# Fitting an antibody to the ribonuclease P protein

An arginine in a surface loop is the landmark of this site, and the starting antibody surrounds it with aromatic, aliphatic and acidic side chains. It belongs to the ribonuclease P protein component from Lactobacillales, part of the enzyme that trims precursor tRNA. The binder is an antibody Fv, a pair of heavy-chain and light-chain variable domains.

Target sequence: MKKSYRVKSEKDFQALFSKGKSYANRKFVIYRLAKEQPHYRLGLSVSKKLGNAVTRNLIKRRLRHIVMALDLKDCHHDIVIIARKGVEGLTYQEMKSNLIHVLKIADLL

Starting design: VH: QVQLKESGPGLVAPSQSLSITCTVSGFWDEYQEVSWIRQPPGKGLEWLGVIFYLTSKDYNSAFLSRLSISKDNSKSQVFLKMNSLQTDDTAIYYCVRNHDLRLEVWGAGTTVTVSS VL: DVLMTQTPLSLPVSLGDQASISCRSSQSNDFFALLLLLEWYLQKPGQSPQLLIYKASNRFSGVPDRFSGSGSGTDFTLKINRVEAEDLGLYYCFQIDDDDDTFGGGTKLEIK

The two are predicted to dock like this:
């Protein structure tokens, strides 16, 4: 995923958490914040309790791949996806299906 | 409008199995979450479990060995099965549609009595 | 297992009174510090439960503003500013957790 599509600064994360809208299902939490920007930006949060660094990076890589494949071309939000406990045990297809579901709840799909 | 209706056996003998069907009318897709909740006579609400996307499920750990939840998307139906019934399984059983982890739309409930 | 303790078990009131119902969880489920997965439900006599409050403090659509929720961590409160006859019934808190979801034991709001 291109660096321009990533939420990177601590200030931007803080704005998402303090001003953004939140939505959840049993596997993911979404924060979204509307921005004046040409496309969406994505931040990912995977806590240490989901596994070691290798496991957490694998989860992040899969989540980025899923979001890129969904092609949110009309989205201008900053989005943070927070993985809940149990995500570390999901297959790629289960992860994709749960993410599609929570994105629909969040009105991003 | 989304509506849920439970259909169950009414009276069941101890040690037998309970089967309840939840029929969802109105909007239905494969992503809808449906929870099962029961209320014994004169007692509080008890969460039993939830079925969500595809066939993913979470169960109350106290019922894990004897409870199963399934669905049929083509019929807009969710099924509760509970084995090895005892008299303290007598309750009103509800199906509930979830959204954003909220128990938003409740069925009217179906009373199940476990008695010989 | 998470234990949800509601107090009081019975809350007799006069119409127009302020009512306050407490819910305590045996453990915090706020593992991201970003979610309050605590909800309040009302079951009126002879009816199915209905959602009042979600995420500890958000009123659900159509719920009168005399209902308010507050709290965080393990301690949560539902307040009713001016009790009306339609508010009588059983109140339940509900905590969503990683493993199990759990209802509190209930509080009966009733006329003195």
């Amino acid at each position: 995923m291109k660096k321009s599509y990533r939420v990177k600064s601590e200030k931007d994360f803080q704005a998402l958490f303090s001003k953004g809208k939140s939505y959840a299902n049993r596997k993911f939490v979404i924060y979204r914040l509307a921005k004046e920007q040409p496309h969406y930006r994505l931040g990912l949060s995977v806590s240490k309790k989901l596994g070691n660094a290798v496991t957490r990076n694998l989860i992040k890589r899969r989540l980025r791949h899923i979001v890129m494949a969904l092609d949110l071309k009309d989205c201008h939000h900053d989005i943070v996806i927070i993985a809940r406990k149990g995500v570390e045990g999901l297959t790629y297809q289960e992860m994709k299906s749960n993410l599609i579901h929570v994105l629909k709840i969040a009105d991003l799909l | 409008q989304v509506q849920l209706k439970e259909s169950g056996p009414g009276l069941v003998a101890p040690s037998q199995s309970l089967s309840i069907t939840c029929t969802v009318s109105g909007f239905w897709d494969e992503y809808q979450e449906v929870s099962w909740i029961r209320q014994p006579p004169g007692k509080g609400l008890e969460w039993l479990g939830v079925i969500f996307y595809l066939t993913s499920k979470d169960y109350n750990s106290a019922f894990l060995s004897r409870l199963s939840i399934s669905k049929d998307n083509s019929k807009s139906q969710v099924f509760l099965k509970m084995n090895s019934l005892q008299t303290d399984d007598t309750a009103i059983y509800y199906c509930v549609r979830n959204h954003d982890l909220r128990l938003e739309v409740w069925g009217a409930g179906t009373t199940v009595t476990v008695s010989s | 297992d998470v234990l949800m303790t509601q107090t009081p078990l019975s809350l007799p009131v006069s119409l127009g009174d302020q009512a306050s119902i407490s819910c305590r969880s045996s453990q915090s489920n706020d593992f991201f510090a970003l979610l309050l997965l605590l909800e309040w439900y009302l079951q009126k006599p002879g009816q199915s439960p209905q959602l009042l409050i979600y995420k500890a403090s958000n009123r659900f659509s159509g719920v009168p503003d005399r209902f308010s929720g507050s709290g965080s961590g393990t301690d949560f409160t539902l307040k009713i500013n001016r009790v009306e006859a339609e508010d009588l019934g059983l109140y339940y808190c509900f905590q969503i957790d990683d493993d199990d979801d759990t209802f509190g034991g209930g509080t009966k709001l009733e006329i003195k």

Every structure and binding outcome here comes from computational prediction, and none has been measured. Residues are numbered sequentially along each chain, so the landmark is target Arg26, and antibody positions may differ from standard schemes. Each variant makes one replacement in the parent sequence, meaning the best design up to that point.

## 1. Light-chain Asp98→Glu

Q: Light-chain Asp98, in CDR-L3, forms a salt bridge with target Arg84 and rests against Lys85. Does Asp98→Glu improve predicted binding, or is it a liability?

A: Neither; it is about neutral, and the parent sequence stays. Glutamate still touches Lys85 but loses the salt bridge, while heavy-chain Tyr53 gains a hydrogen bond to target Ser97. The bridge may be dispensable, or the two changes may offset each other.

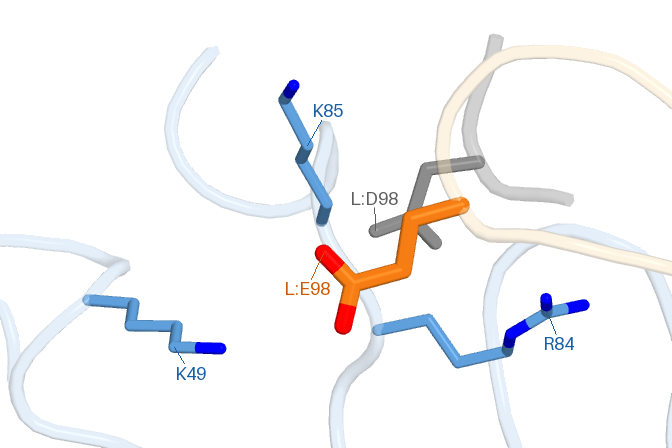
Light-chain Asp98→Glu, with the old side chain in gray, the new one in orange, and target Lys49, Arg84 and Lys85 in blue. Here and below, any dashes link polar atoms that lie close in one sampled model; the discussion ignores those that don't recur across predictions.

## 2. Heavy-chain Leu101→Arg

Q: Heavy-chain Leu101, in CDR-H3, lies against target Ala24, Asn25 and Arg26. What consequence does Leu101→Arg have for modelled binding?

A: It becomes much weaker, so leucine stays. The variant yields no reliable bound structure. Arginine is probably too long for this spot, and it would also bring a positive charge close to target Arg26.

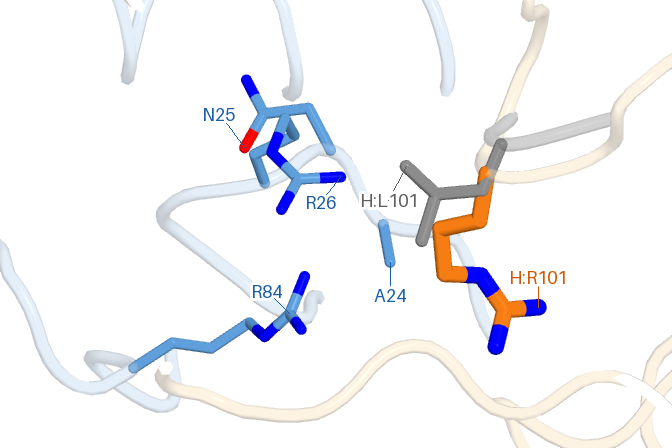
Heavy-chain Leu101→Arg with target Ala24, Asn25, Arg26 and Arg84.

## 3. Heavy-chain Asp100→Tyr

Q: Next door in CDR-H3, heavy-chain Asp100 touches target Tyr23 and Ile105 and hydrogen-bonds to the backbone of Ala24. Is Asp100→Tyr predicted to make the antibody bind better?

A: No, it is predicted to bind far worse and is set aside. The complex cannot be modelled with confidence. A large ring is unlikely to reproduce the way a short carboxylate meets the edge of the target's strand.

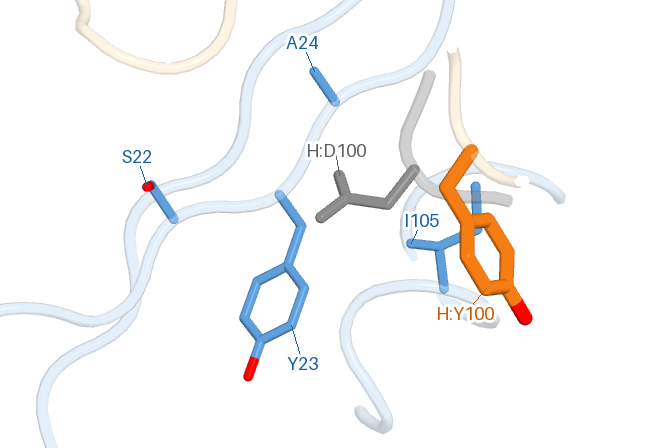
Heavy-chain Asp100→Tyr with target Ser22, Tyr23, Ala24 and Ile105.

## 4. Heavy-chain Asp58→Gln

Q: Heavy-chain Asp58, in CDR-H2, sits against target Arg26 and forms a salt bridge with it. Is predicted binding preserved in the Asp58→Gln variant?

A: Yes, essentially preserved, and with no gain the parent sequence stands. Uncharged glutamine only grazes Arg26. The lost bridge may matter little because the starting design also pairs that arginine with light-chain Asp101.

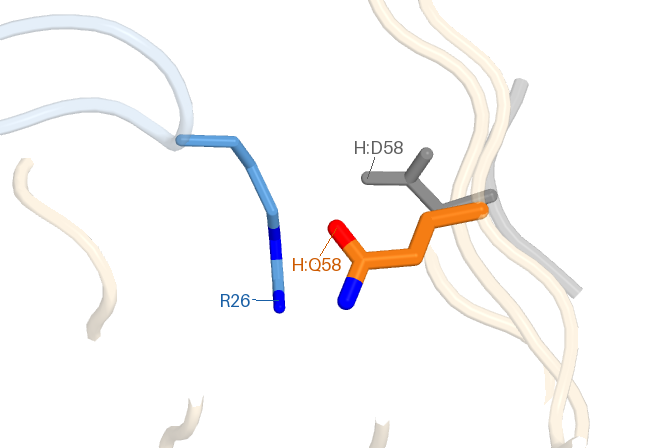
Heavy-chain Asp58→Gln with target Arg26.

## 5. Light-chain Leu34→Asn

Q: Light-chain Leu34, in CDR-L1, hydrogen-bonds through its backbone to target Tyr31. What is the predicted verdict on Leu34→Asn?

A: Favourable: modelled binding improves, and this variant becomes the parent sequence. Asparagine makes no consistent contact with the target here, so the contacts do not explain the gain. A polar residue may simply suit the shape or solvent exposure of this leucine-rich loop.

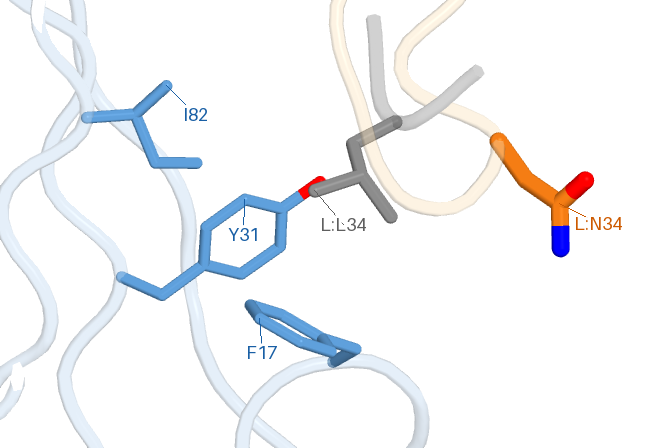
Light-chain Leu34→Asn with target Phe17, Tyr31 and Ile82.

## 6. Heavy-chain Asp100→Gly

Q: Heavy-chain Asp100 lies by target Tyr23 and Ile105, bonded to the Ala24 backbone. Does removing its side chain with Asp100→Gly improve predicted binding, or is it a liability?

A: It is a severe liability in the model and is not kept. Glycine only brushes Ala24 and Ile105, and the hydrogen bond disappears. Heavy-chain Trp47 picks up contact with target Arg26, which does not compensate. Since both tyrosine and glycine fare badly, avoiding bulk is apparently not enough: the aspartate itself seems to contribute.

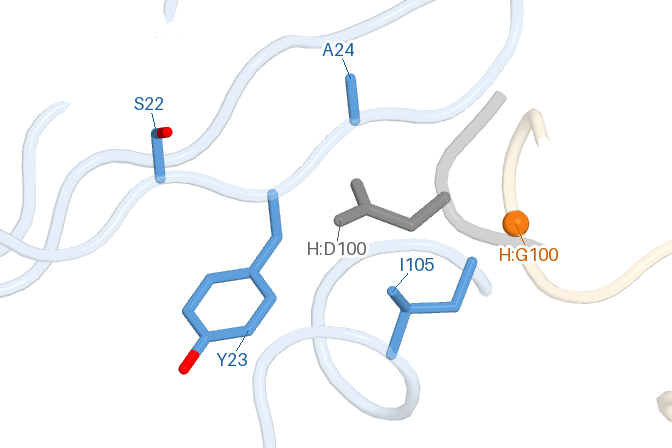
Heavy-chain Asp100→Gly with target Ser22, Tyr23, Ala24 and Ile105.

## 7. Heavy-chain Asp100→Arg

Q: Heavy-chain Asp100→Arg reverses the charge of the residue that meets target Tyr23, Ala24 and Ile105. What consequence does this have for predicted binding?

A: It becomes far weaker, and aspartate remains. No dependable binding arrangement emerges. Arginine's long side chain donates hydrogen bonds, so it is probably a poor substitute for a short acceptor facing the target backbone.

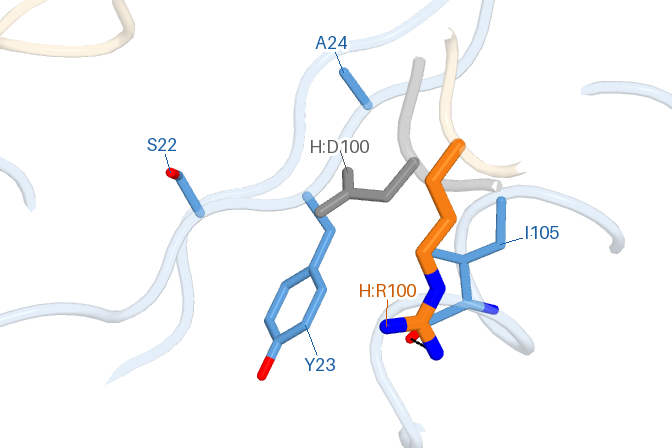
Heavy-chain Asp100→Arg with target Ser22, Tyr23, Ala24 and Ile105.

## 8. Heavy-chain Leu101→Phe

Q: Heavy-chain Leu101→Phe keeps a hydrophobic side chain where leucine contacts target Ala24, Asn25 and Arg26. Does it make the modelled antibody bind better?

A: No, predicted binding is much worse, and the parent sequence is unchanged. The antibody's placement on the target becomes uncertain. Phenylalanine is uncharged yet fares as poorly as arginine, which suggests that size and shape are the shared problem.

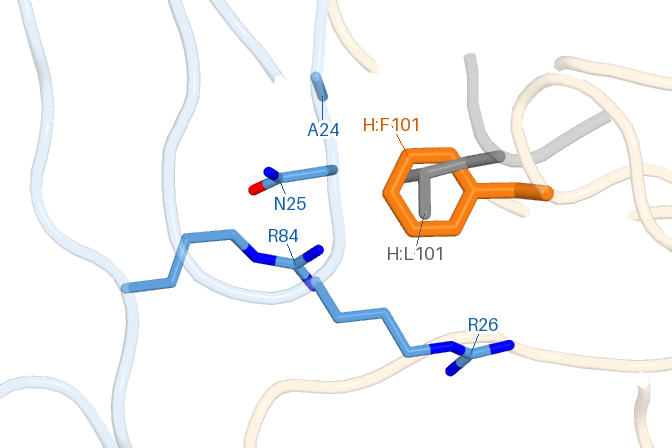
Heavy-chain Leu101→Phe with target Ala24, Asn25, Arg26 and Arg84.

## 9. Heavy-chain Asp100→Glu

Q: Heavy-chain Asp100→Glu adds one methylene to the acid that bonds to the target's Ala24 backbone and touches Tyr23 and Ile105. Is predicted binding preserved?

A: No, it is reduced, though less than with the other replacements here, and aspartate stays. Glutamate retains only the Ile105 contact. Heavy-chain Tyr31 and Glu33 both lose hold of target His101, while heavy-chain Tyr53 reaches target Asn98 and heavy-chain Asp58 bridges to target Lys27. The extra length seems to shift the heavy chain, so reach probably matters along with charge.

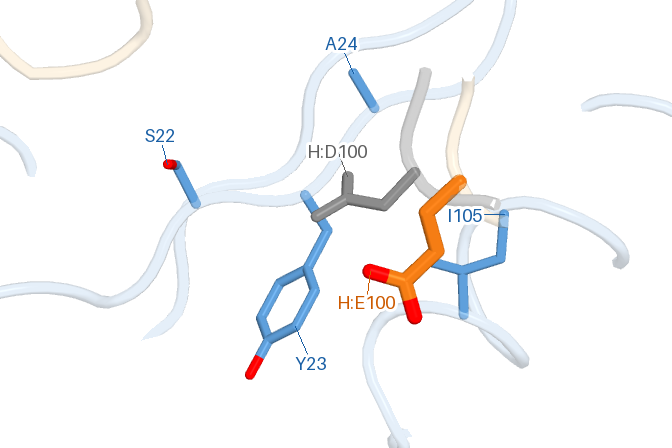
Heavy-chain Asp100→Glu with target Ser22, Tyr23, Ala24 and Ile105.

## 10. Light-chain Leu35→Val

Q: Light-chain Leu35, in CDR-L1, rests on Val29 in a strand of the target. What is the predicted verdict on Leu35→Val?

A: Unfavourable, with weaker modelled binding, so leucine is retained. Valine touches target Tyr31 instead of Val29, and light-chain Phe32 loses contact with target Phe17. The shorter side chain probably cannot fill the same hydrophobic space, which may unsettle the loop.

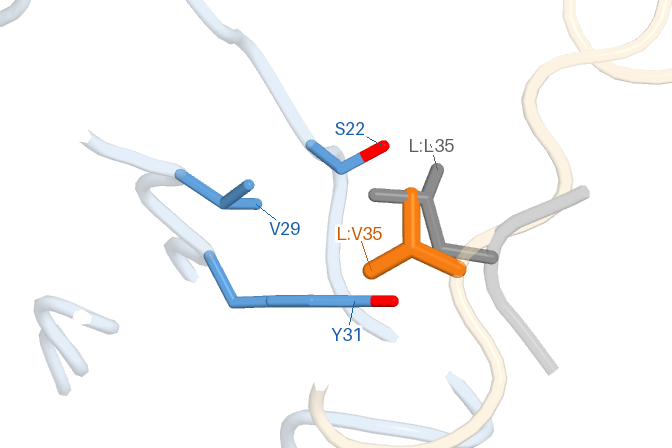
Light-chain Leu35→Val with target Ser22, Val29 and Tyr31.

## 11. Light-chain Phe32→Tyr

Q: In the parent sequence, light-chain Phe32 of CDR-L1 contacts target Phe17, Ser45 and Ile82. Does Phe32→Tyr improve predicted binding, or is it a liability?

A: It improves predicted binding and joins light-chain Asn34 in the new parent sequence. The ring now lies against target Val29, Ile82 and Arg84. The residue also hydrogen-bonds to the backbone of target Lys85, and through its own backbone to target Tyr31. Tyrosine likely suits this boundary between strand and loop because it combines a hydrophobic ring with a polar tip.

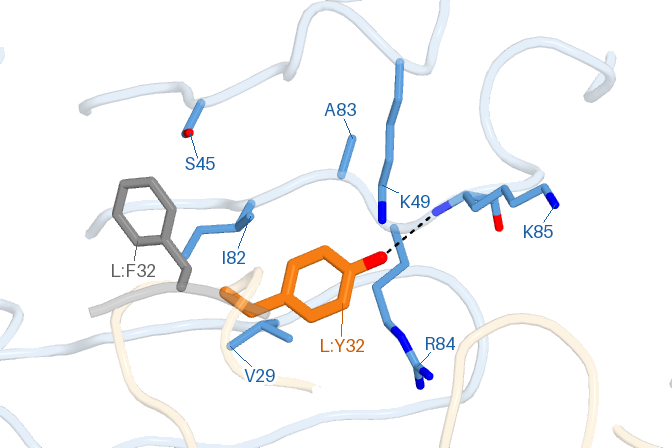
Light-chain Phe32→Tyr with target Val29, Ser45, Lys49, Ile82, Ala83, Arg84 and Lys85.

## 12. Heavy-chain Leu101→Trp

Q: Heavy-chain Leu101→Trp puts an indole ring where leucine meets target Ala24, Asn25 and Arg26. What consequence does it have for computed binding?

A: It becomes much weaker, and the replacement is dropped. Again there is no trustworthy model of the complex. Arginine, phenylalanine and tryptophan are all larger than leucine, so limited room is the simplest inference.

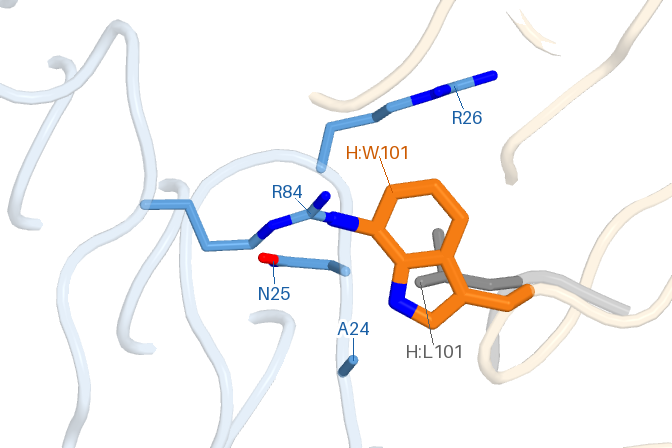
Heavy-chain Leu101→Trp with target Ala24, Asn25, Arg26 and Arg84.

## 13. Heavy-chain Tyr53→Ala

Q: Heavy-chain Tyr53, in CDR-H2, leans on Ser97 in a helix of the target. Is Tyr53→Ala expected to make the antibody bind better?

A: Yes, predicted binding goes up, and alanine is carried forward. Its backbone hydrogen-bonds to Ser97, and it fits against target Asn98 and His101. Removing the ring probably lets the loop approach the helix. The light chain adjusts too: its Asp30 gains a salt bridge with target Lys49, and its Asp99 trades a bridge with target Lys85 for a backbone hydrogen bond to Arg26.

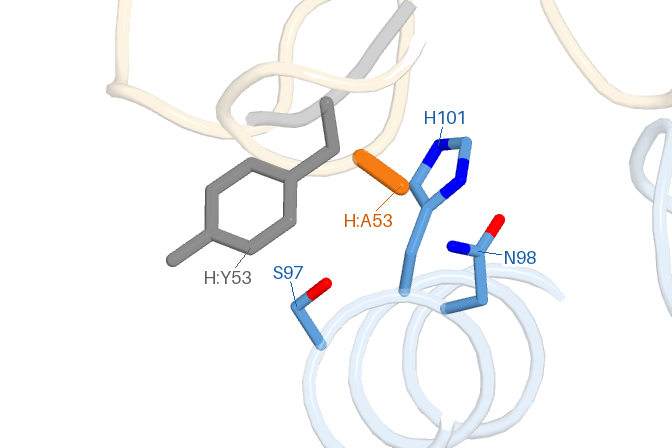
Heavy-chain Tyr53→Ala with target Ser97, Asn98 and His101.

## 14. Heavy-chain Phe52→Leu

Q: Heavy-chain Phe52, also in CDR-H2, lies against target Arg26 and Lys27. Is modelled binding preserved in the Phe52→Leu variant?

A: Yes, it is about the same, so the parent sequence keeps phenylalanine. Leucine touches the same residues, suggesting that hydrophobic contact matters more here than an aromatic ring. Nearby, heavy-chain Ala53 settles against target Ser97, while heavy-chain Leu54 moves from Ser97 to target Gln93 and Glu94.

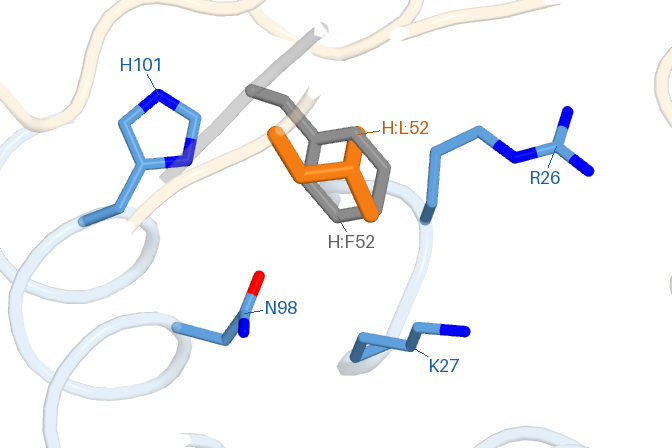
Heavy-chain Phe52→Leu with target Arg26, Lys27, Asn98 and His101.

## 15. Heavy-chain Leu54→Asp

Q: In the parent sequence, heavy-chain Leu54 of CDR-H2 rests on target Ser97. What is the predicted verdict on Leu54→Asp?

A: Strongly unfavourable, with far weaker modelled binding, so leucine stays. Aspartate hydrogen-bonds to target Asn98, and light-chain Asp99 regains its bridge to target Lys85. However, heavy-chain Ala53 no longer rests on Asn98, and heavy-chain Val50 and Asp58 no longer sit against target Arg26. Swapping a hydrophobic contact for a charge, perhaps too near target Glu94, appears to displace the loop.

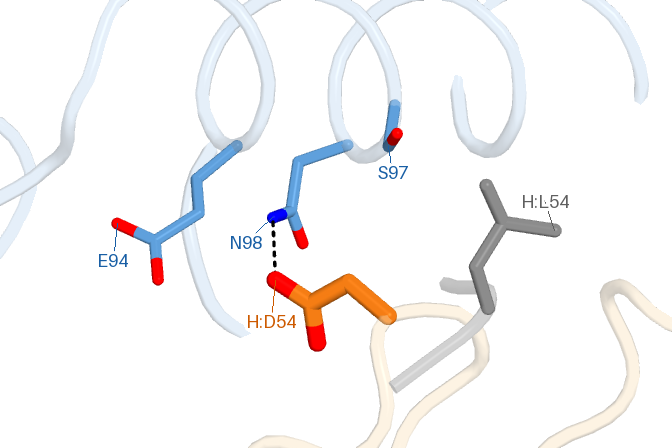
Heavy-chain Leu54→Asp with target Glu94, Ser97 and Asn98.

## The resulting design

The best design comes from variant 13 and carries light-chain Leu34→Asn, light-chain Phe32→Tyr and heavy-chain Tyr53→Ala. Its predicted binding is far better than that of the starting design, and its interface is modelled with confidence. In this complex, light-chain Asn34 does reach the target, hydrogen-bonding to the Phe17 backbone and, through its own backbone, to Tyr31.

Final design: VH: QVQLKESGPGLVAPSQSLSITCTVSGFWDEYQEVSWIRQPPGKGLEWLGVIFALTSKDYNSAFLSRLSISKDNSKSQVFLKMNSLQTDDTAIYYCVRNHDLRLEVWGAGTTVTVSS VL: DVLMTQTPLSLPVSLGDQASISCRSSQSNDFYANLLLLEWYLQKPGQSPQLLIYKASNRFSGVPDRFSGSGSGTDFTLKINRVEAEDLGLYYCFQIDDDDDTFGGGTKLEIK

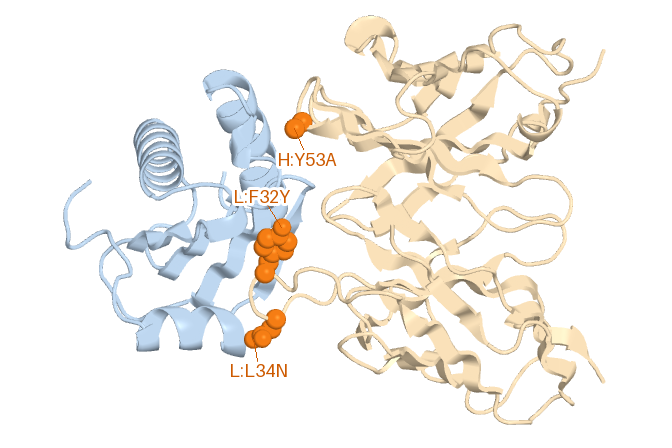
The whole final complex, with the target in pale blue, the binder in pale orange, and side chains that differ from the start as orange spheres.

## What this target wants from a binder

The predictions favour a precise fit along target Tyr23 to Arg26. Heavy-chain position 100 needs aspartate's short reach to the Ala24 backbone, since even glutamate falls behind. Heavy-chain position 101 does best with leucine, though nothing smaller is tested.

At the helix bearing target Ser97, Asn98 and His101, the predictions favour a small residue at heavy-chain position 53 and leucine at 54. Around target Val29, Tyr31 and Ile82, they favour light-chain Tyr32, a polar Asn34 and the full length of Leu35.

Around the target's basic loops there is more freedom. Heavy-chain Phe52 can become leucine, and the salt bridge from either heavy-chain Asp58 or light-chain Asp98 can be lost at little predicted cost. The changes to avoid are replacing heavy-chain Asp100, enlarging heavy-chain Leu101, putting an acid at heavy-chain position 54 and shortening light-chain Leu35.